Side-chain chemistry of a minibinder against a staphylococcal amidase

The chemical problem at this site on Staphylococcus N-acetylmuramoyl-L-alanine amidase was how to cover a largely hydrophobic helix face and its adjoining loop while accommodating the charged side chains and backbone groups around them. Burying nonpolar surface is generally favorable, but a polar group taken out of water needs a new partner.

Target sequence: MILKKVTRVIRPPYEDADKGVTTKATKIETINQTINQTINYKMPNCSGDVKGVVIHNTSSSLTAKQDYNNLKNASEARYEAGIAHYYIDRNTVWRAIDTYSVGWHVANAYGNNAFIGYEVDESMSASNKDFMANEQASFKKAAAYLLYYGLPVNRETVKLHC

Starting binder, 71 residues: DDYDDLPKETLEQLARFKFGKNLDDLSDKEFKEIVEKVAKFYRKRKGKDPPDDPPIDGVDDYIDLLRALMR

Computed backbone of the complex, before any changes:
């Protein structure tokens, strides 16, 4: 039995959404557009092996297109305040940083170096349905990288950052 | 390709998730299915290479594992 998060509910809110996403791998019908133009700033190269992914799913009120427009030519100070490798919603996948580079998406150097950061866009503003679609799109990209690097799915390889 | 290089922890996780079995208990057909899927995506790389976007076809099992983990 997995220990539940520190909420008052017996079942986490995610379980209420499971009825919209069946127990089999259901294709959520989204149209993903890909933007691979990275930010106009040279992030430091990372070193060593990729150890996992970080899912940032509680901190965005913007679409992926809005994040792209706001961040593609932002200042270094803005990037130092937080920049992930990917910004994803149900419509758009934006790769903001080459995954060969460090991100600045967590408050420690190891996480920024060894973990690819994914922002689930509109996490604070989307309806439950749209949030699930945004999260599904983010999981699809993160899953591809986990498989590419031969990493299992567990608490060591997948970090939740809220 | 040579199956000895495949990530055993990933194979064990998929065997348990898809078939409810330990990797050693899979039928030959079940084993081949998992191994071929993992071999399609796995690149056995050290360090972080600049990616061409990794293939995303057939990641549904991992998406389901991620969803269960985030529950």
């Amino acid at each position: 039995m997995i220990l539940k998060k520190v909420t008052r509910v017996i079942r986490p809110p995610y379980e209420d959404a499971d009825k919209g996403v069946t127990t089999k791998a259901t294709k959520i019908e989204t149209i993903n557009q890909t933007i691979n133009q990275t930010i106009n700033y040279k992030m430091p190269n990372c070193s060593g092996d990729v150890k996992g992914v970080v899912i940032h799913n509680t901190s965005s009120s913007l679409t992926a297109k809005q994040d792209y427009n706001n961040l593609k030519n932002a200042s270094e100070a803005r990037y130092e305040a937080g920049i992930a490798h990917y910004y994803i919603d149900r419509n758009t996948v934006w790769r903001a940083i080459d995954t060969y580079s460090v991100g600045w998406h967590v408050a420690n150097a190891y996480g920024n170096n060894a973990f690819i950061g994914y922002e689930v866009d509109e996490s604070m503003s989307a309806s439950n349905k749209d949030f699930m679609a945004n999260e599904q799109a983010s999981f699809k990209k993160a899953a591809a990288y986990l498989l590419y690097y031969g990493l299992p799915v567990n608490r060591e390889t997948v970090k939740l950052h809220c | 390709d040579d199956y000895d290089d495949l990530p055993k922890e990933t194979l064990e996780q998929l065997a348990r998730f898809k078939f409810g079995k330990n990797l050693d208990d899979l039928s030959d057909k079940e084993f081949k299915e998992i191994v071929e899927k993992v071999a399609k995506f796995y690149r056995k790389r050290k360090g972080k290479d600049p990616p061409d976007d990794p293939p995303i076809d057939g990641v549904d099992d991992y998406i389901d594992l991620l969803r269960a983990l985030m529950r």

All structures and outcomes described here were computed, and none was measured in a laboratory.

At the start, the binder's third helix laid Tyr62, Ile63 and Leu66 against a target surface that included Phe139, Ala143, Leu147 and Val153. Its first helix met the target loop at Gly150 to Val153, and a long loop after its second helix passed over target Tyr145 and Tyr148. Each mutant was made from, and compared with, the best design so far, the incumbent.

The first mutant combined Thr10 to Lys in the first helix with Leu66 to Phe in the third, and was predicted to be deleterious. Thr10 had hydrogen bonded to the backbone of target Gly150, and Leu66 had sat among target Phe139, Ala143, Val153 and Val158. Either larger side chain might have fitted poorly, but the mutant could not be placed reliably on the target, so the cause remained open.

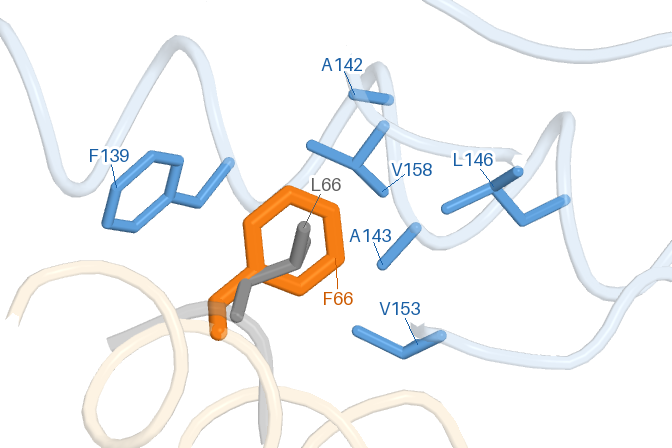
Leu66 to Phe, overlaid on the earlier pose near target Phe139, Ala143 and Val153, with the old side chain gray, the new one orange and target residues blue. The close-ups each come from a single predicted structure, whose polar contacts are dashed; the text follows the consensus of the predictions, so the two can differ.

Ile56 to Glu, in the long loop, improved predicted binding. Isoleucine had rested against target Lys140, and glutamate kept that contact while adding a salt bridge to target Lys141. An acid presumably suited these neighboring lysines better than a hydrocarbon did. The binder shifted and its Arg45 left target Tyr148, but this mutant became the incumbent.

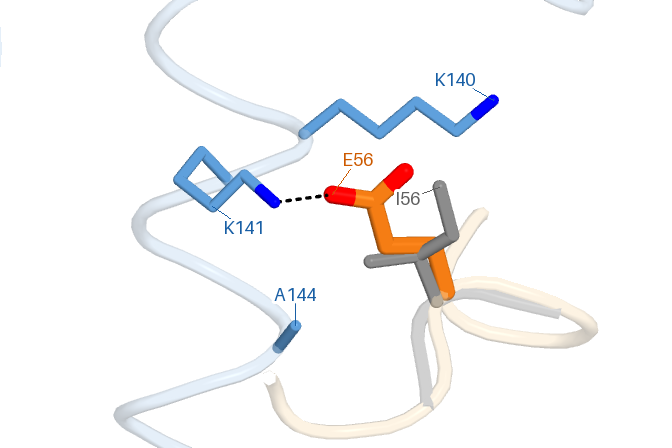
Ile56 to Glu beside target Lys140, Lys141 and Ala144.

Asp49 to Phe in the long loop, with Asp60 to Tyr in the third helix, reduced predicted binding. Binder position 49 only grazed the target in either form. Asp60 had lacked a regular partner, whereas Tyr60 reached target Ala25, Lys27 and Lys140 and hydrogen bonded to target Glu29. These added contacts did not explain the decline.

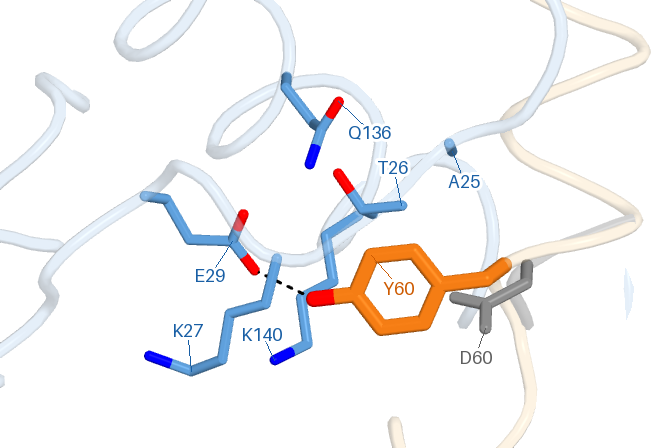
Asp60 to Tyr with target Ala25, Lys27, Glu29 and Lys140.

In the second helix, Lys37 to Tyr was predicted to be beneficial. The lysine had made no lasting contact, but the tyrosine lay against target Leu147, plausibly extending the hydrophobic cover. As the pose adjusted, binder Lys44 formed a backbone hydrogen bond with target Tyr148 and met Tyr149, while the backbone of binder Asp52 bonded to target Tyr86. Tyr37 was carried forward with Glu56.

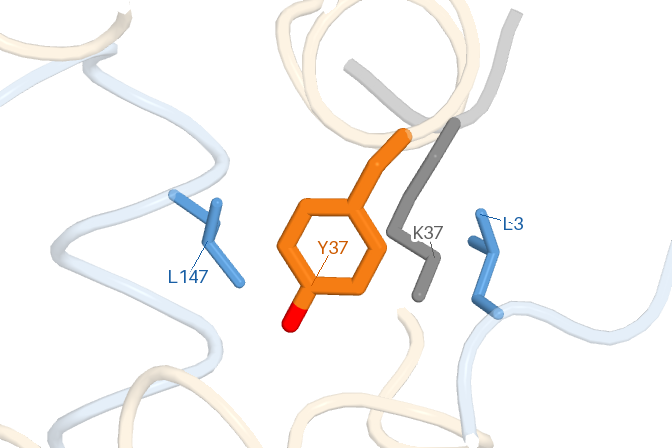
Lys37 to Tyr near target Leu3 and Leu147.

Predicted binding was greatly reduced when the reversion Tyr37 to Lys was paired with Tyr62 to Val in the third helix. Tyr62 had spanned target Ala143, Leu146, Leu147 and Val153 and hydrogen bonded to the backbone of Leu151. Valine, short and without a hydroxyl, reached only Ala143 and Leu147. Position 37 also lost its contact, and the binder moved, breaking the bond from its Thr10 to target Gly150. Both mutations probably contributed.

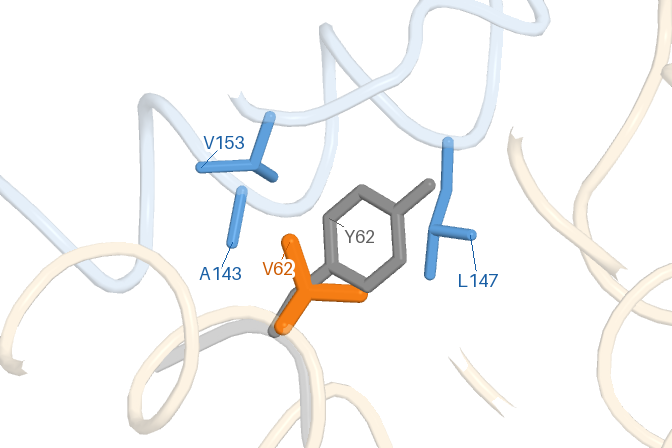
Tyr62 to Val near target Ala143, Leu147 and Val153, with the old binder overlaid on the new pose.

Asp61 to Ala, in the third helix, left predicted binding unchanged. Neither side chain engaged the target consistently, so there was apparently little to lose. As after any neutral result, the incumbent was kept.

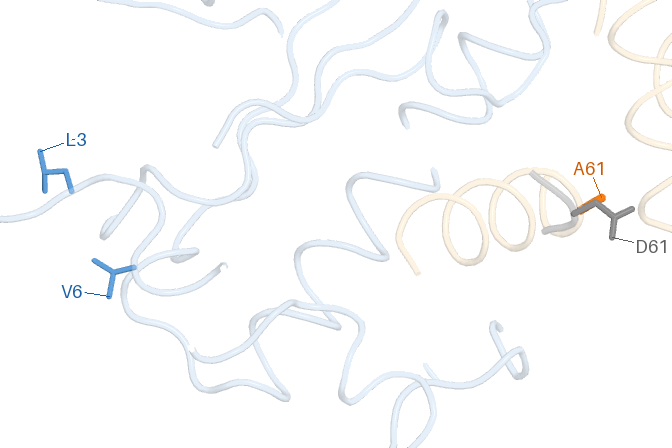
Asp61 to Ala with target Leu3 and Val6.

Glu36 to Arg in the second helix and Pro55 to Glu in the long loop were together predicted to be neutral. Position 36 had no steady partner with either charge, and position 55 merely brushed target Ala144 before and after. Unlike the neighboring Glu56, the new acid formed no salt bridge.

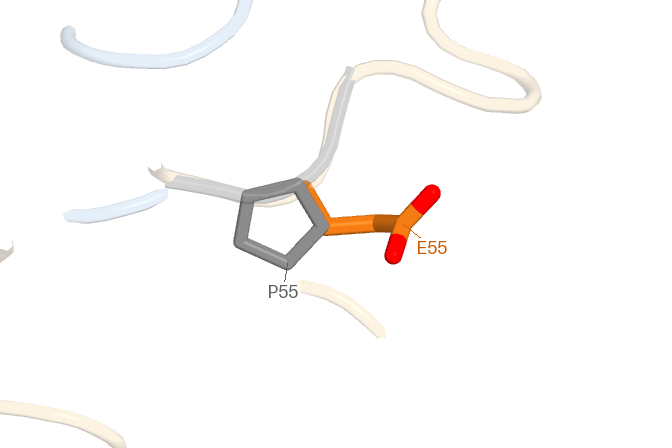
Pro55 to Glu, with no target residue close enough to draw.

Glu9 to Leu, in the first helix, was predicted to be strongly deleterious. Glutamate had leaned on target Pro152 and hydrogen bonded to Asn154, and leucine did neither. The binder shifted, separating its Pro7 from target Gly150 and breaking the hydrogen bonds from its Thr10 and Gln13 to the target backbone. A new salt bridge from binder Asp52 to target Arg95 apparently could not offset this loosening of the first helix.

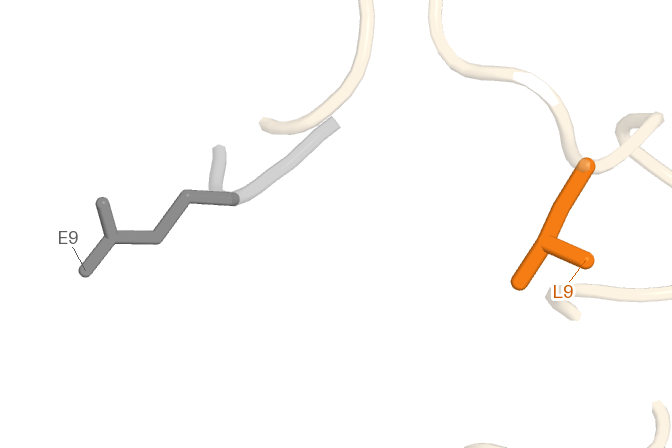
Glu9 to Leu, with the old binder overlaid on the new pose and no target residue within drawing range.

With Ile63 to Val, in the third helix, predicted binding was unchanged. Valine still touched target Phe139 and Lys140, suggesting that the smaller branched side chain sufficed. Binder Lys44 lost its contacts with target Tyr148 and Tyr149 at no evident cost.

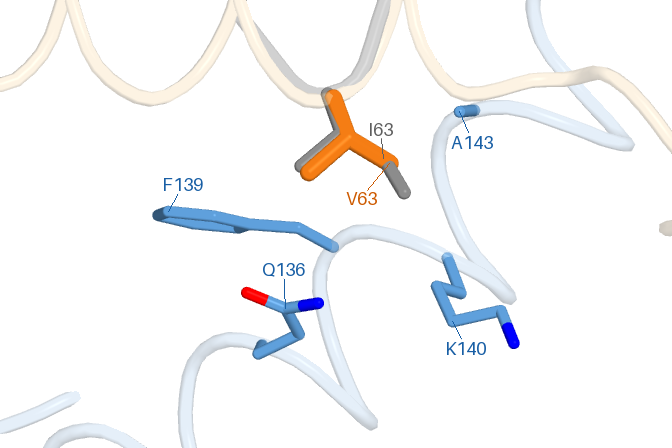
Ile63 to Val against target Phe139 and Lys140.

Asp52 to Asn, in the long loop, was predicted to be neutral. The amide replaced a close approach of like charges at target Asp98 with a hydrogen bond, and the bonds to target Tyr86, Arg95, Thr99 and Tyr145 remained. The chemistry looked more comfortable, but that repulsion had perhaps cost little.

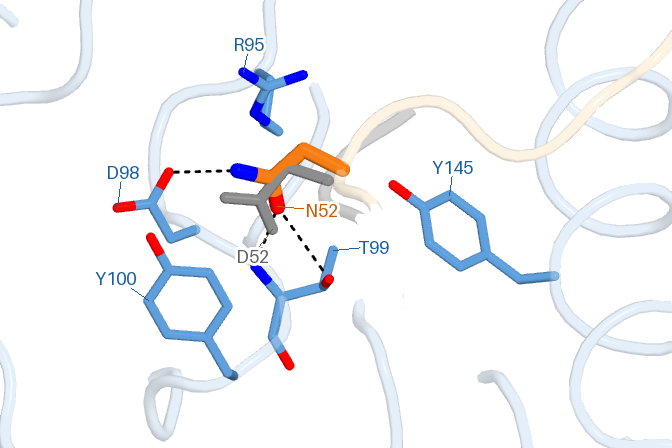
Asp52 to Asn among target Arg95, Asp98, Thr99 and Tyr145.

Tyr37 to Arg, together with Arg67 to Ser in the third helix, sharply reduced predicted binding. Arg37 did not take over the ring's contact with target Leu147. Ser67 preserved a hydrogen bond to target Gln136 but lacked the long stem with which arginine had covered Phe139. Binder Lys44 and Val59 also lost contacts. Poorer packing was a likely cause, though the two mutations' shares could not be separated.

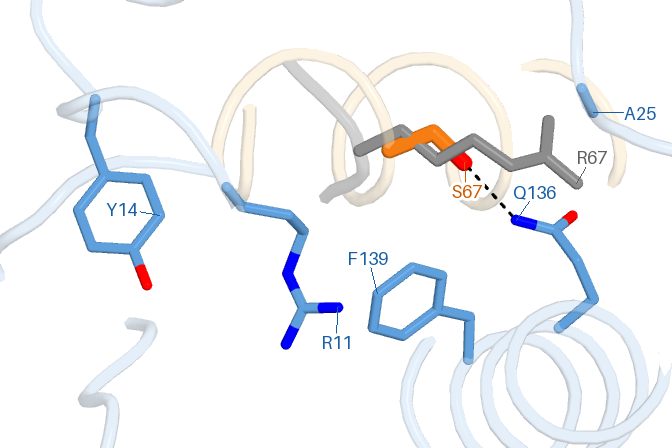
Arg67 to Ser near target Gln136 and Phe139.

The pairing of Tyr37 to Leu with Leu66 to Trp was predicted to be strongly deleterious. Leu37, although hydrophobic, failed to hold target Leu147. Trp66 kept the leucine's partners and also reached target Val53, Ile55, Ala142 and Leu146, yet binder Thr10 and Lys44 lost their hydrogen bonds to the target. The bulky indole may have disturbed the surrounding fit, but the loss of Tyr37 confounded that reading.

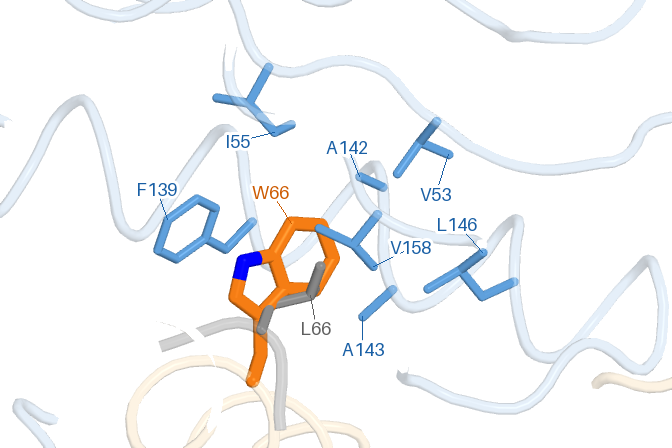
Leu66 to Trp among target Val53, Ile55, Phe139, Leu146 and Val158.

Asp52 to Ser left predicted binding unchanged. Serine retained none of the aspartate's steady contacts, including those with target Arg95, Thr99 and Tyr145, which suggested that this polar network contributed little on balance.

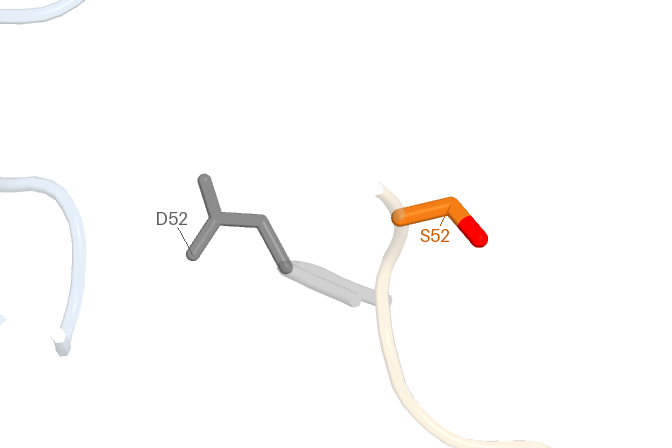
Asp52 to Ser, with the old binder overlaid on the new pose and no target residue near enough to show.

At the end of the third helix, Leu69 to Tyr with Met70 to Ala was predicted to be beneficial. Tyrosine kept the leucine's contacts with target Val153, Asn154, Arg155 and Val158, reached Leu160, and hydrogen bonded to the backbone of Val158, although a bond to Arg155 disappeared. Alanine stayed on target Phe139 but gave up the methionine's reach to Ile55 and Leu160, and the pose shifted. The smaller neighbor may have made room for the ring, but neither mutation was tested alone. Both passed into the new incumbent.

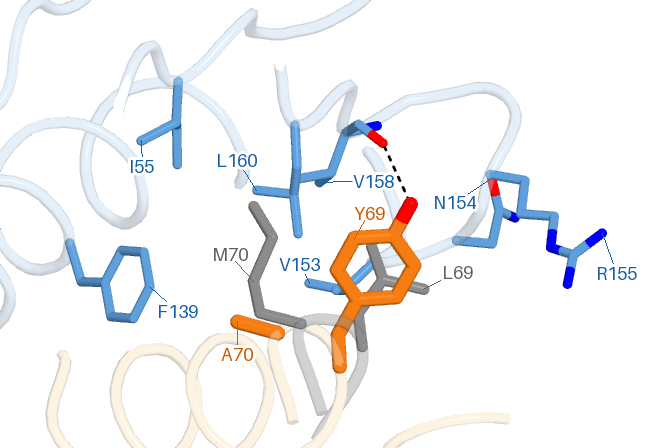
Leu69 to Tyr and Met70 to Ala with target Ile55, Phe139, Val158 and Leu160.

Glu9 to Arg was predicted to be neutral. Arginine lost the hydrogen bond to target Asn154 and only skimmed Pro152, but the first helix kept its other contacts. That bond alone therefore could not explain the earlier leucine result. More likely the position suited a long polar side chain of either charge.

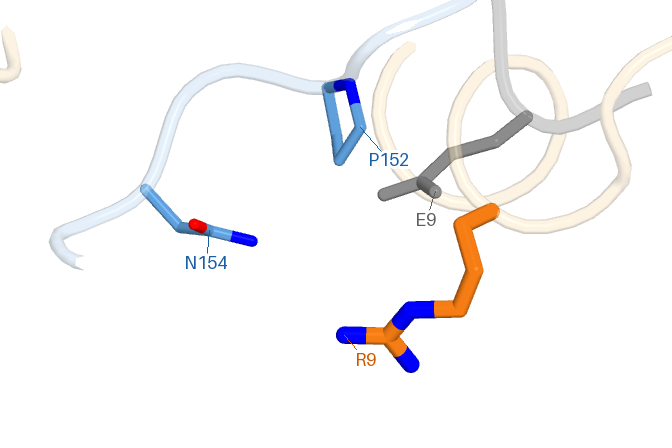
Glu9 to Arg beside target Pro152 and Asn154.

Predicted binding was also unchanged by Asp52 to Glu. In this incumbent the aspartate had a salt bridge to target Arg95 as well as its backbone hydrogen bonds, whereas glutamate made only glancing contact with target Tyr145. As with serine, those interactions appeared dispensable.

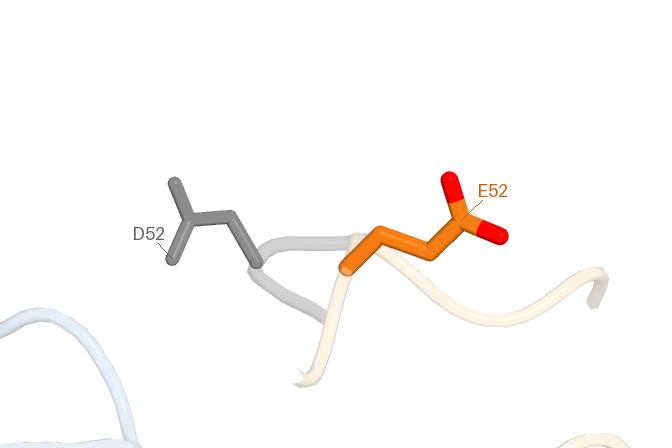
Asp52 to Glu, with the old binder overlaid on the new pose and no target residue close enough to draw.

The best design overall carried Ile56 to Glu, Lys37 to Tyr, Leu69 to Tyr and Met70 to Ala. Its predicted binding was greatly improved over the start, and its interface was modelled with confidence.

Final sequence: DDYDDLPKETLEQLARFKFGKNLDDLSDKEFKEIVEYVAKFYRKRKGKDPPDDPPEDGVDDYIDLLRAYAR

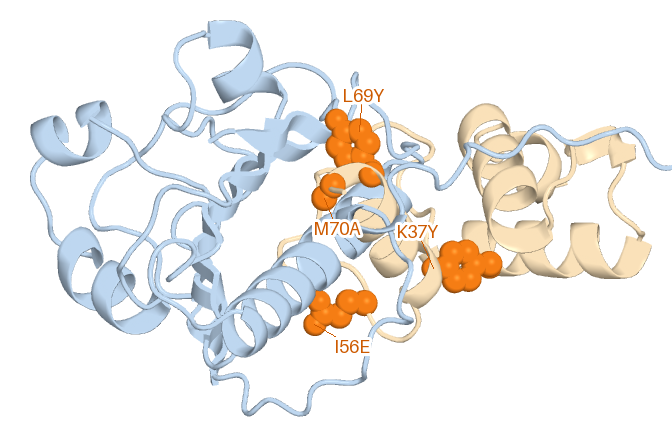
The final complex, with the target pale blue, the binder pale orange and side chains that differ from the start as orange spheres.

Taken together, the predictions favored a hydrophobic center built on the binder's third helix. This had Tyr62 supplying both a ring and a bond to the target backbone, isoleucine or valine at 63, leucine at 66, the long Arg67 over target Phe139, and Tyr69 paired with a small Ala70. Around it they favored an aromatic Tyr37 on target Leu147, an acid at binder position 56 beside target Lys140 and Lys141, and a polar residue at binder position 9, with Thr10 and Gln13 bonded to the target loop's backbone. Binder positions 36, 52, 55 and 61 tolerated the substitutions tried.

The predictions disfavored leucine at binder position 9. On the less certain evidence of double mutants, they also argued against aromatic bulk at 66, short side chains at 62 or 67, and replacing the acids at 49 and 60 with aromatics, even where the larger side chain touched more of the target.